# Designing a minibinder against spermidine N(1)-acetyltransferase

The target is spermidine N(1)-acetyltransferase from Actinomycetes.

Target sequence: MIAPEARGKGLATEATSLTLRWAFEYAALRMVWLKVLEANTAGMTAYQKAGFQDAGRLRQSGYWLGRPCDEILMDVIADDFLTTTKPA

Starting binder: SQLRLPFGGMHMYLPGSRSSRRALKSMLRFHEDYLRENAGSLSADSRRGIEDQIDSLRRMIADVPEYDDDQ

Predicted structure:
Amino acid sequence: MIAPEARGKGLATEATSLTLRWAFEYAALRMVWLKVLEANTAGMTAYQKAGFQDAGRLRQSGYWLGRPCDEILMDVIADDFLTTTKPA
Amino acid sequence: SQLRLPFGGMHMYLPGSRSSRRALKSMLRFHEDYLRENAGSLSADSRRGIEDQIDSLRRMIADVPEYDDDQ
């Protein structure tokens, strides 16, 4: 089971950012996207800090505490990632 | 083709000729090199987070069918 959104946002943000660096700087991919439960506020915050933006909603596609929950689609594109000034 | 990663459920589109197994191995090496190059400047929490991702990548690579390289 992989649930990085259940952990503190500092850990998820740095590891997520490293994966995005590989995707855009090394592999030259055009975009990365993910799904996160709407109820997972910490996960959404961590992904936003890594550069992801809202890209849509899948209604009742997941579960939270035994009840249906929406999933938020988030994405990041290479142009936005590569034009952001980075401390390196 | 689309690669789904275990950490965070991230998805990305690979160029049509690049295999998922090769992309995962490249990503694994990238994370390993980063950890090695920054060992003295990473906090314990950051190091653990990157190590967890490395472990996940290794598990994904081991779980890919052994015949992917033959196709």
């Amino acid at each position: 089971m992989i649930a990085p959104e259940a952990r503190g946002k500092g850990l998820a943000t740095e590891a997520t950012s490293l994966t995005l660096r590989w995707a855009f700087e090394y592999a030259a991919l055009r975009m990365v996207w993910l799904k996160v439960l709407e109820a997972n506020t910490a996960g959404m915050t961590a992904y936003q800090k890594a550069g992801f933006q809202d890209a849509g909603r899948l209604r009742q596609s997941g579960y939270w505490l035994g009840r249906p929950c929406d999933e938020i689609l988030m994405d990041v594109i290479a142009d936005d990632f590569l034009t952001t000034t980075k401390p390196a | 083709s689309q690669l789904r990663l275990p950490f965070g459920g991230m998805h990305m589109y690979l160029p049509g000729s690049r295999s998922s197994r090769r992309a995962l191995k490249s990503m694994l090496r990238f994370h390993e090199d980063y950890l090695r190059e920054n060992a003295g400047s990473l906090s314990a929490d950051s190091r653990r987070g990157i190590e967890d991702q490395i472990d996940s990548l290794r598990r994904m690579i081991a779980d890919v069918p052994e015949y992917d390289d033959d196709q």

All structures and binding effects described here come from computation rather than experiment.

## Helix 1 and the strands

Q: Binder S26 hydrogen-bonds to target W22, and binder F30 lies against target L18, R21, W22 and Y26. What do S26I and F30L do?

A: Predicted affinity falls sharply, so the starting design remains the parent sequence, the best so far. No reliable pose emerges. Isoleucine lacks serine's hydroxyl and leucine lacks the aromatic ring, so either replacement could be responsible.

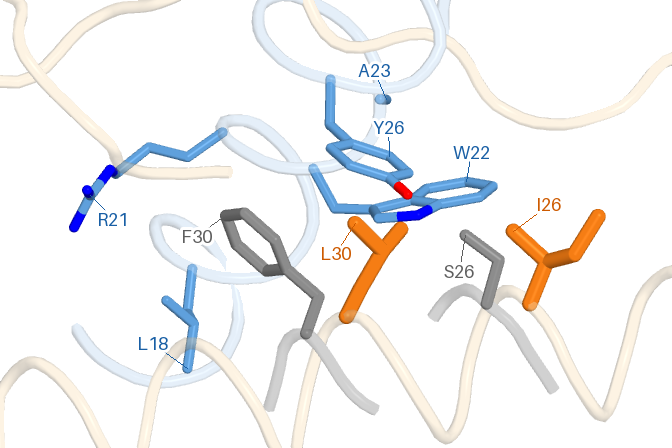
S26I and F30L on the parent's pose near target L18, W22 and Y26, with old side chains gray, new ones orange and target residues blue. Here and below, any dashes link polar atoms that lie close in one sampled model; the text counts only contacts that most of the models share.

Q: Binder M12, in strand 2, touches target W22, L29 and V32. How does M12R fare?

A: This variant is expected to be a weaker binder. The pose shifts, the arginine finds no lasting partner, and neighbouring contacts with target L29 and L34 disappear. A charge probably suits this nonpolar patch poorly.

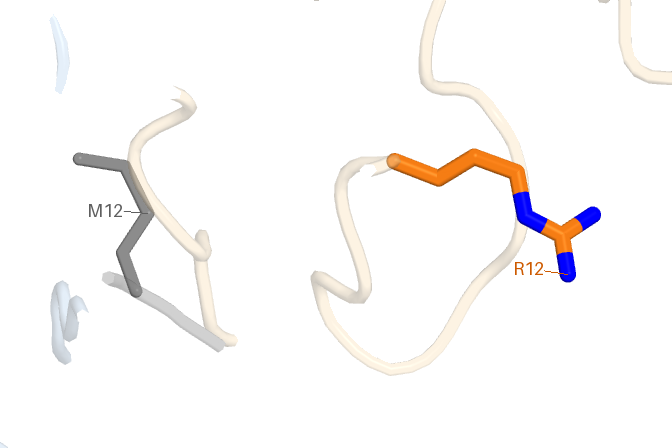
M12R, with the old binder laid onto the new pose.

Q: Binder F30 covers the patch around target W22, while binder Q53 touches target A15 and hydrogen-bonds to target T19. What follows from F30H with Q53D?

A: The pair is predicted to impair binding severely, and the binder cannot be placed reliably. Histidine may be too polar, or aspartate too short and costly to bury.

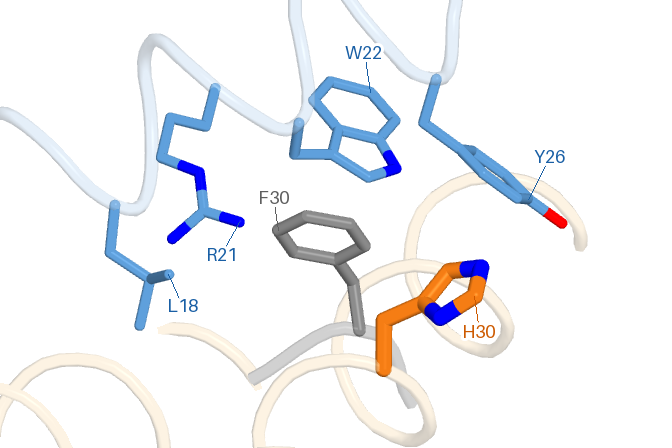
F30H on the parent's pose, beside target L18, R21, W22 and Y26.

Q: In the binder's strands, F7 grazes target T19, and M10 contacts target T19, V32, L34 and F52. What happens with F7I and M10A?

A: Predicted affinity rises, and both replacements enter the parent sequence. In a shifted pose, binder I7 meets target T16, binder A10 meets target V36 and Y47, and the backbones of binder I7 and G8 hydrogen-bond to that tyrosine. Binder Y13 pairs its backbone with target W33. Smaller side chains may let the strands settle differently, though neither replacement is tested alone.

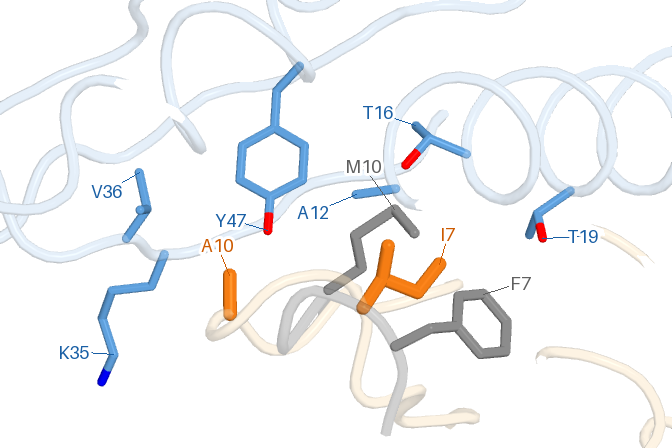
F7I and M10A near target T16, V36 and Y47, with the old binder laid onto the new pose.

Q: Binder I7 now rests on target T16, and binder A10 on target V36 and Y47. What about I7F with A10G?

A: Predicted affinity falls. Phenylalanine keeps the old contacts and adds target A15, but glycine only brushes its neighbours. Losing alanine's methyl group may loosen the fit, although the ring could also contribute.

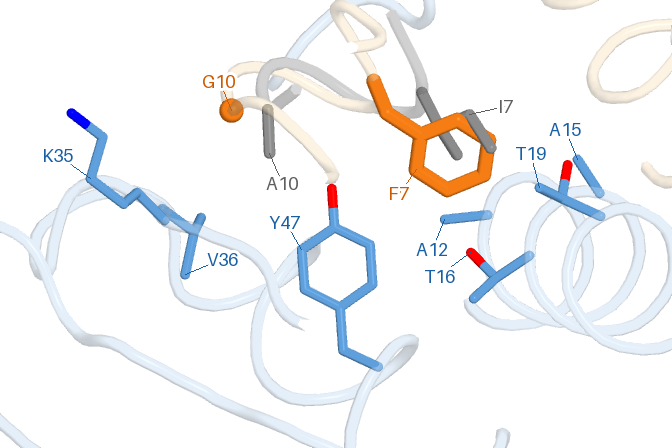
I7F and A10G beside target A15, T16, V36 and Y47.

## Helix 2 and its surroundings

Q: Binder I7 contacts target T16 and Y47, and binder I50 touches target L18. How does I7F fare alongside I50V?

A: The combination is predicted to impair binding. The ring adds target A15 and T19 and valine adds target E14, but binder S46 loses its hydrogen bond to that glutamate. Two weaker predictions now share I7F, which casts suspicion on the ring without isolating it.

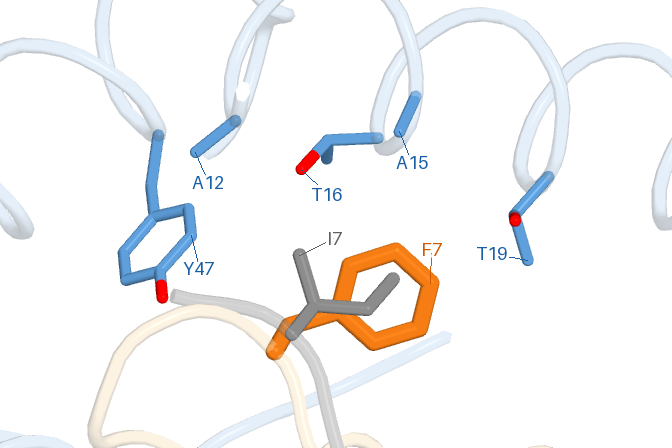
I7F among target A15, T16, T19 and Y47.

Q: Binder D45 only skims target L11. Does D45S matter?

A: Predicted affinity is essentially unchanged, and the parent sequence stays. Serine skims the same leucine, suggesting that this charge contributes little.

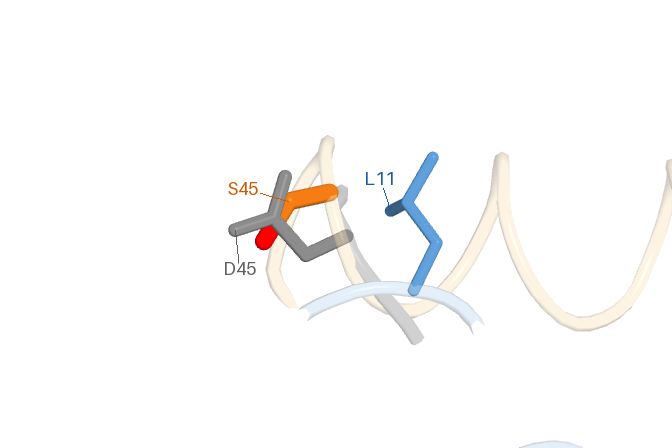
D45S next to target L11.

Q: Binder D52 forms a salt bridge with target R7, while binder S56 has no regular partner. What do D52N and S56V bring?

A: The variant is expected to be a stronger binder and becomes the parent sequence. Neither new residue holds a target contact. Elsewhere, binder I7 gains target A15, binder S17 gains target W22 and L29, and binder F30 loses target L18. The salt bridge appears dispensable, but the local contacts do not explain the gain.

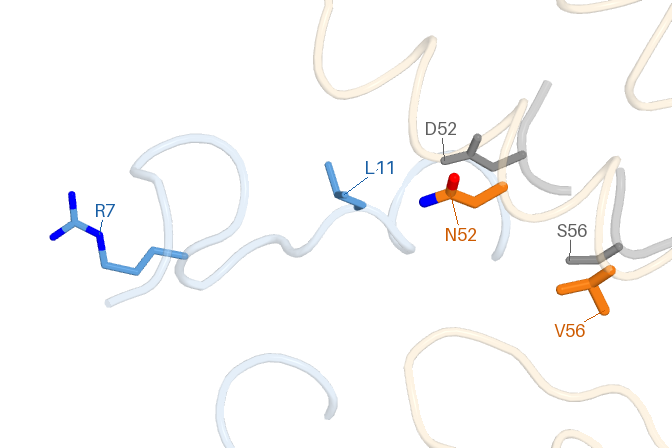
D52N and S56V with target R7 and L11.

Q: Binder S46 sits against target E14. What is the effect of S46N?

A: Predicted binding holds steady, so serine stays. Asparagine touches the same glutamate, and either small polar residue seems adequate.

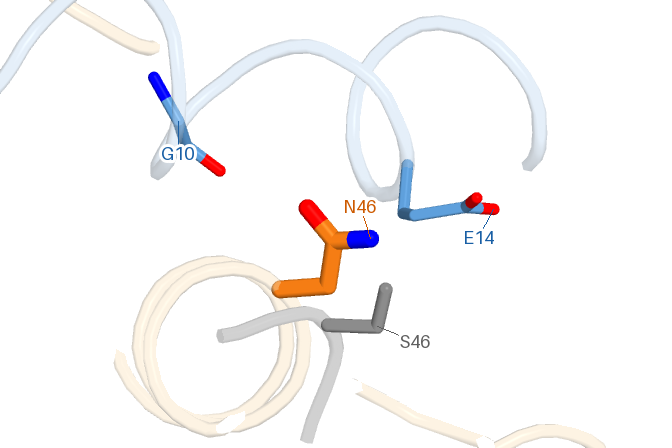
S46N near target G10 and E14.

## Strand 2, the loops and neighbouring helices

Q: Binder A10 touches target V36 and Y47, and binder loop residue G16 grazes target L29. What results from A10M with G16K?

A: Predicted affinity falls. The pose shifts and methionine regains target T19, V32, L34 and F52, while binder I7 loses target A15, T16 and Y47. Lysine finds no lasting partner. Methionine probably favors the earlier strand arrangement, though lysine may share the blame.

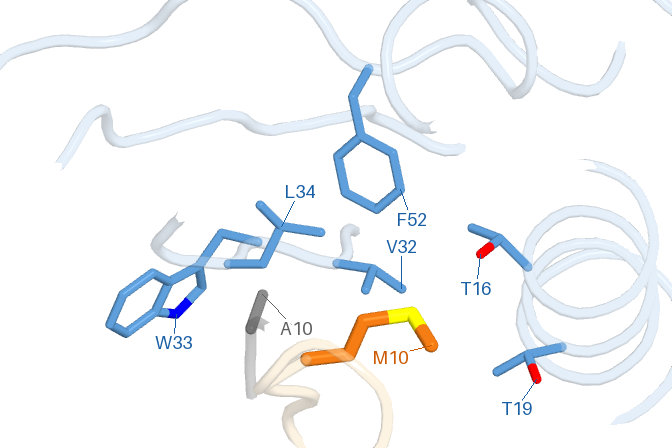
A10M near target T19, V32, L34 and F52, with the old binder laid onto the new pose.

Q: Binder H11 shares a backbone hydrogen bond with target K35. How does H11I compare?

A: This replacement is predicted to improve binding and is carried forward. The same bond remains, so contacts offer no explanation. Isoleucine's preference for strands may steady the pairing.

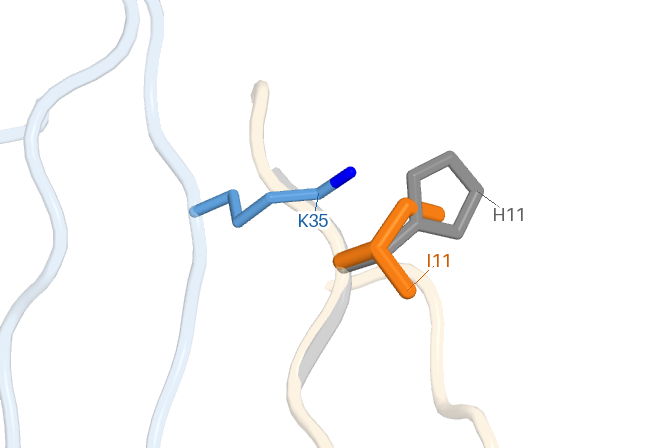
H11I beside target K35.

Q: Binder E66 lies in a loop without persistent target contact. What does E66P do?

A: Predicted affinity stays level, and the replacement is not kept. Proline also leaves the target alone, which probably explains the indifference.

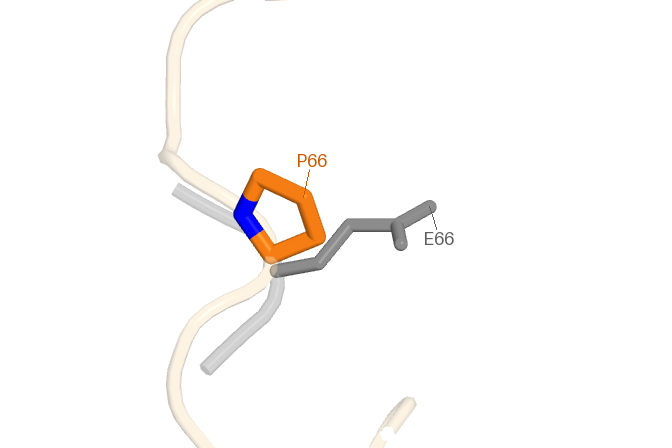
E66P, with no target residue close enough to draw.

Q: Binder S17 touches target W22 and L29, and binder M27, in helix 1, touches the same tryptophan. What about S17Y with M27I?

A: The variant is expected to bind about as well, leaving the parent sequence in place. Both positions keep their partners, and tyrosine adds target A27. Contacts gained and lost elsewhere may cancel out.

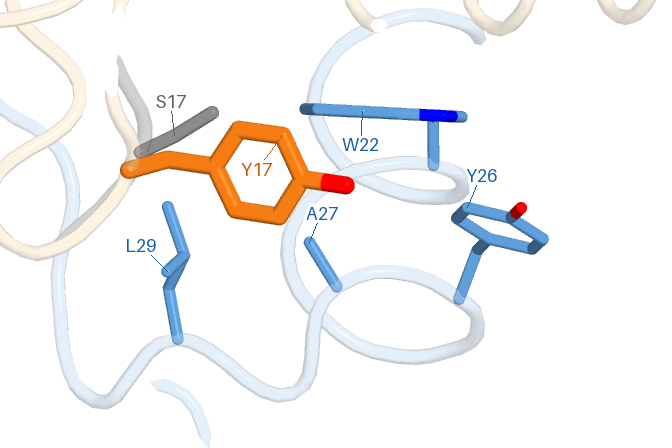
S17Y beside target W22, Y26, A27 and L29.

Q: Binder M27 leans on target W22, and binder I50 on target E14 and L18. What happens with M27A and I50V?

A: Predicted affinity hardly moves, and neither is adopted. Both smaller residues retain their partners, while other contacts rearrange. These positions seem to tolerate less bulk, which further implicates I7F in its earlier pairing with I50V.

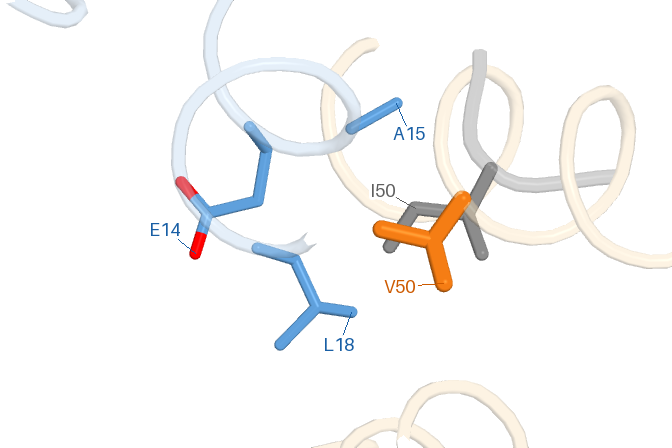
I50V near target E14, A15 and L18.

Q: In the binder loop after strand 2, L14 contacts target W22, L29 and V32, and S17 contacts the first two. How do L14F and S17V fare?

A: Predicted affinity rises, and both join the parent sequence. Phenylalanine additionally reaches target T19 and A23, valine keeps only target L29, and the backbone of binder G8 hydrogen-bonds to target N40. The ring plausibly fills this hydrophobic patch better, but its share cannot be separated from valine's.

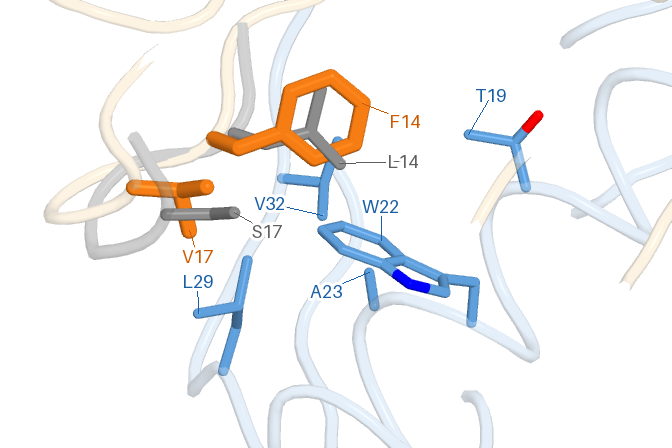
L14F and S17V among target T19, W22, A23, L29 and V32.

Q: Binder A10 lies against target V36 and Y47, its backbone hydrogen-bonded to the tyrosine. What does A10W do?

A: This variant is expected to be a far weaker binder, so alanine stays. Tryptophan touches target V36, N40 and Y47, but the backbone bond at this position disappears, as do those from binder G8 to target N40 and Y47. Its bulk probably pushes the turn away.

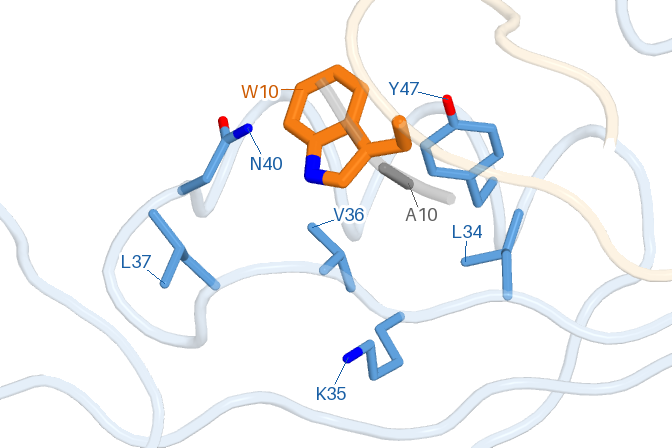
A10W near target V36, N40 and Y47.

## The whole interface

The best design carries F7I, M10A, H11I, L14F, S17V, D52N and S56V, and is predicted to bind far more strongly than the start.

Final binder: SQLRLPIGGAIMYFPGVRSSRRALKSMLRFHEDYLRENAGSLSADSRRGIENQIDVLRRMIADVPEYDDDQ

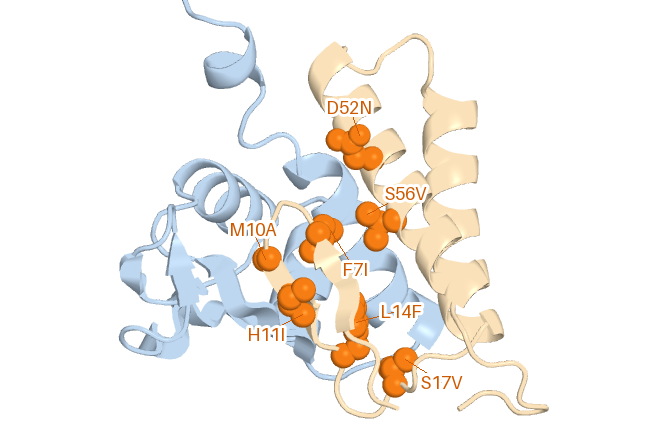
The final complex, with the target pale blue, the binder pale orange and the changed side chains as orange spheres.

The predictions favor a binder strand whose positions 11 and 13 pair with the backbone of target K35 and W33, with strand-forming isoleucine at 11. Isoleucine at binder position 7 and alanine at 10 accompany close backbone bonding to target Y47. Tryptophan at 10 is strongly disfavored, and combinations placing glycine or methionine there, or phenylalanine at 7, also fare worse.

The nonpolar surface around target W22, L29 and V32 appears to suit hydrophobic partners, supplied by binder M12, F14 and V17, while arginine at 12 is best avoided. Binder S26, F30 and Q53 are worth preserving, since both paired changes among them sharply lower predicted affinity. Binder positions 27, 45, 46, 50 and 66 appear tolerant of the replacements tried.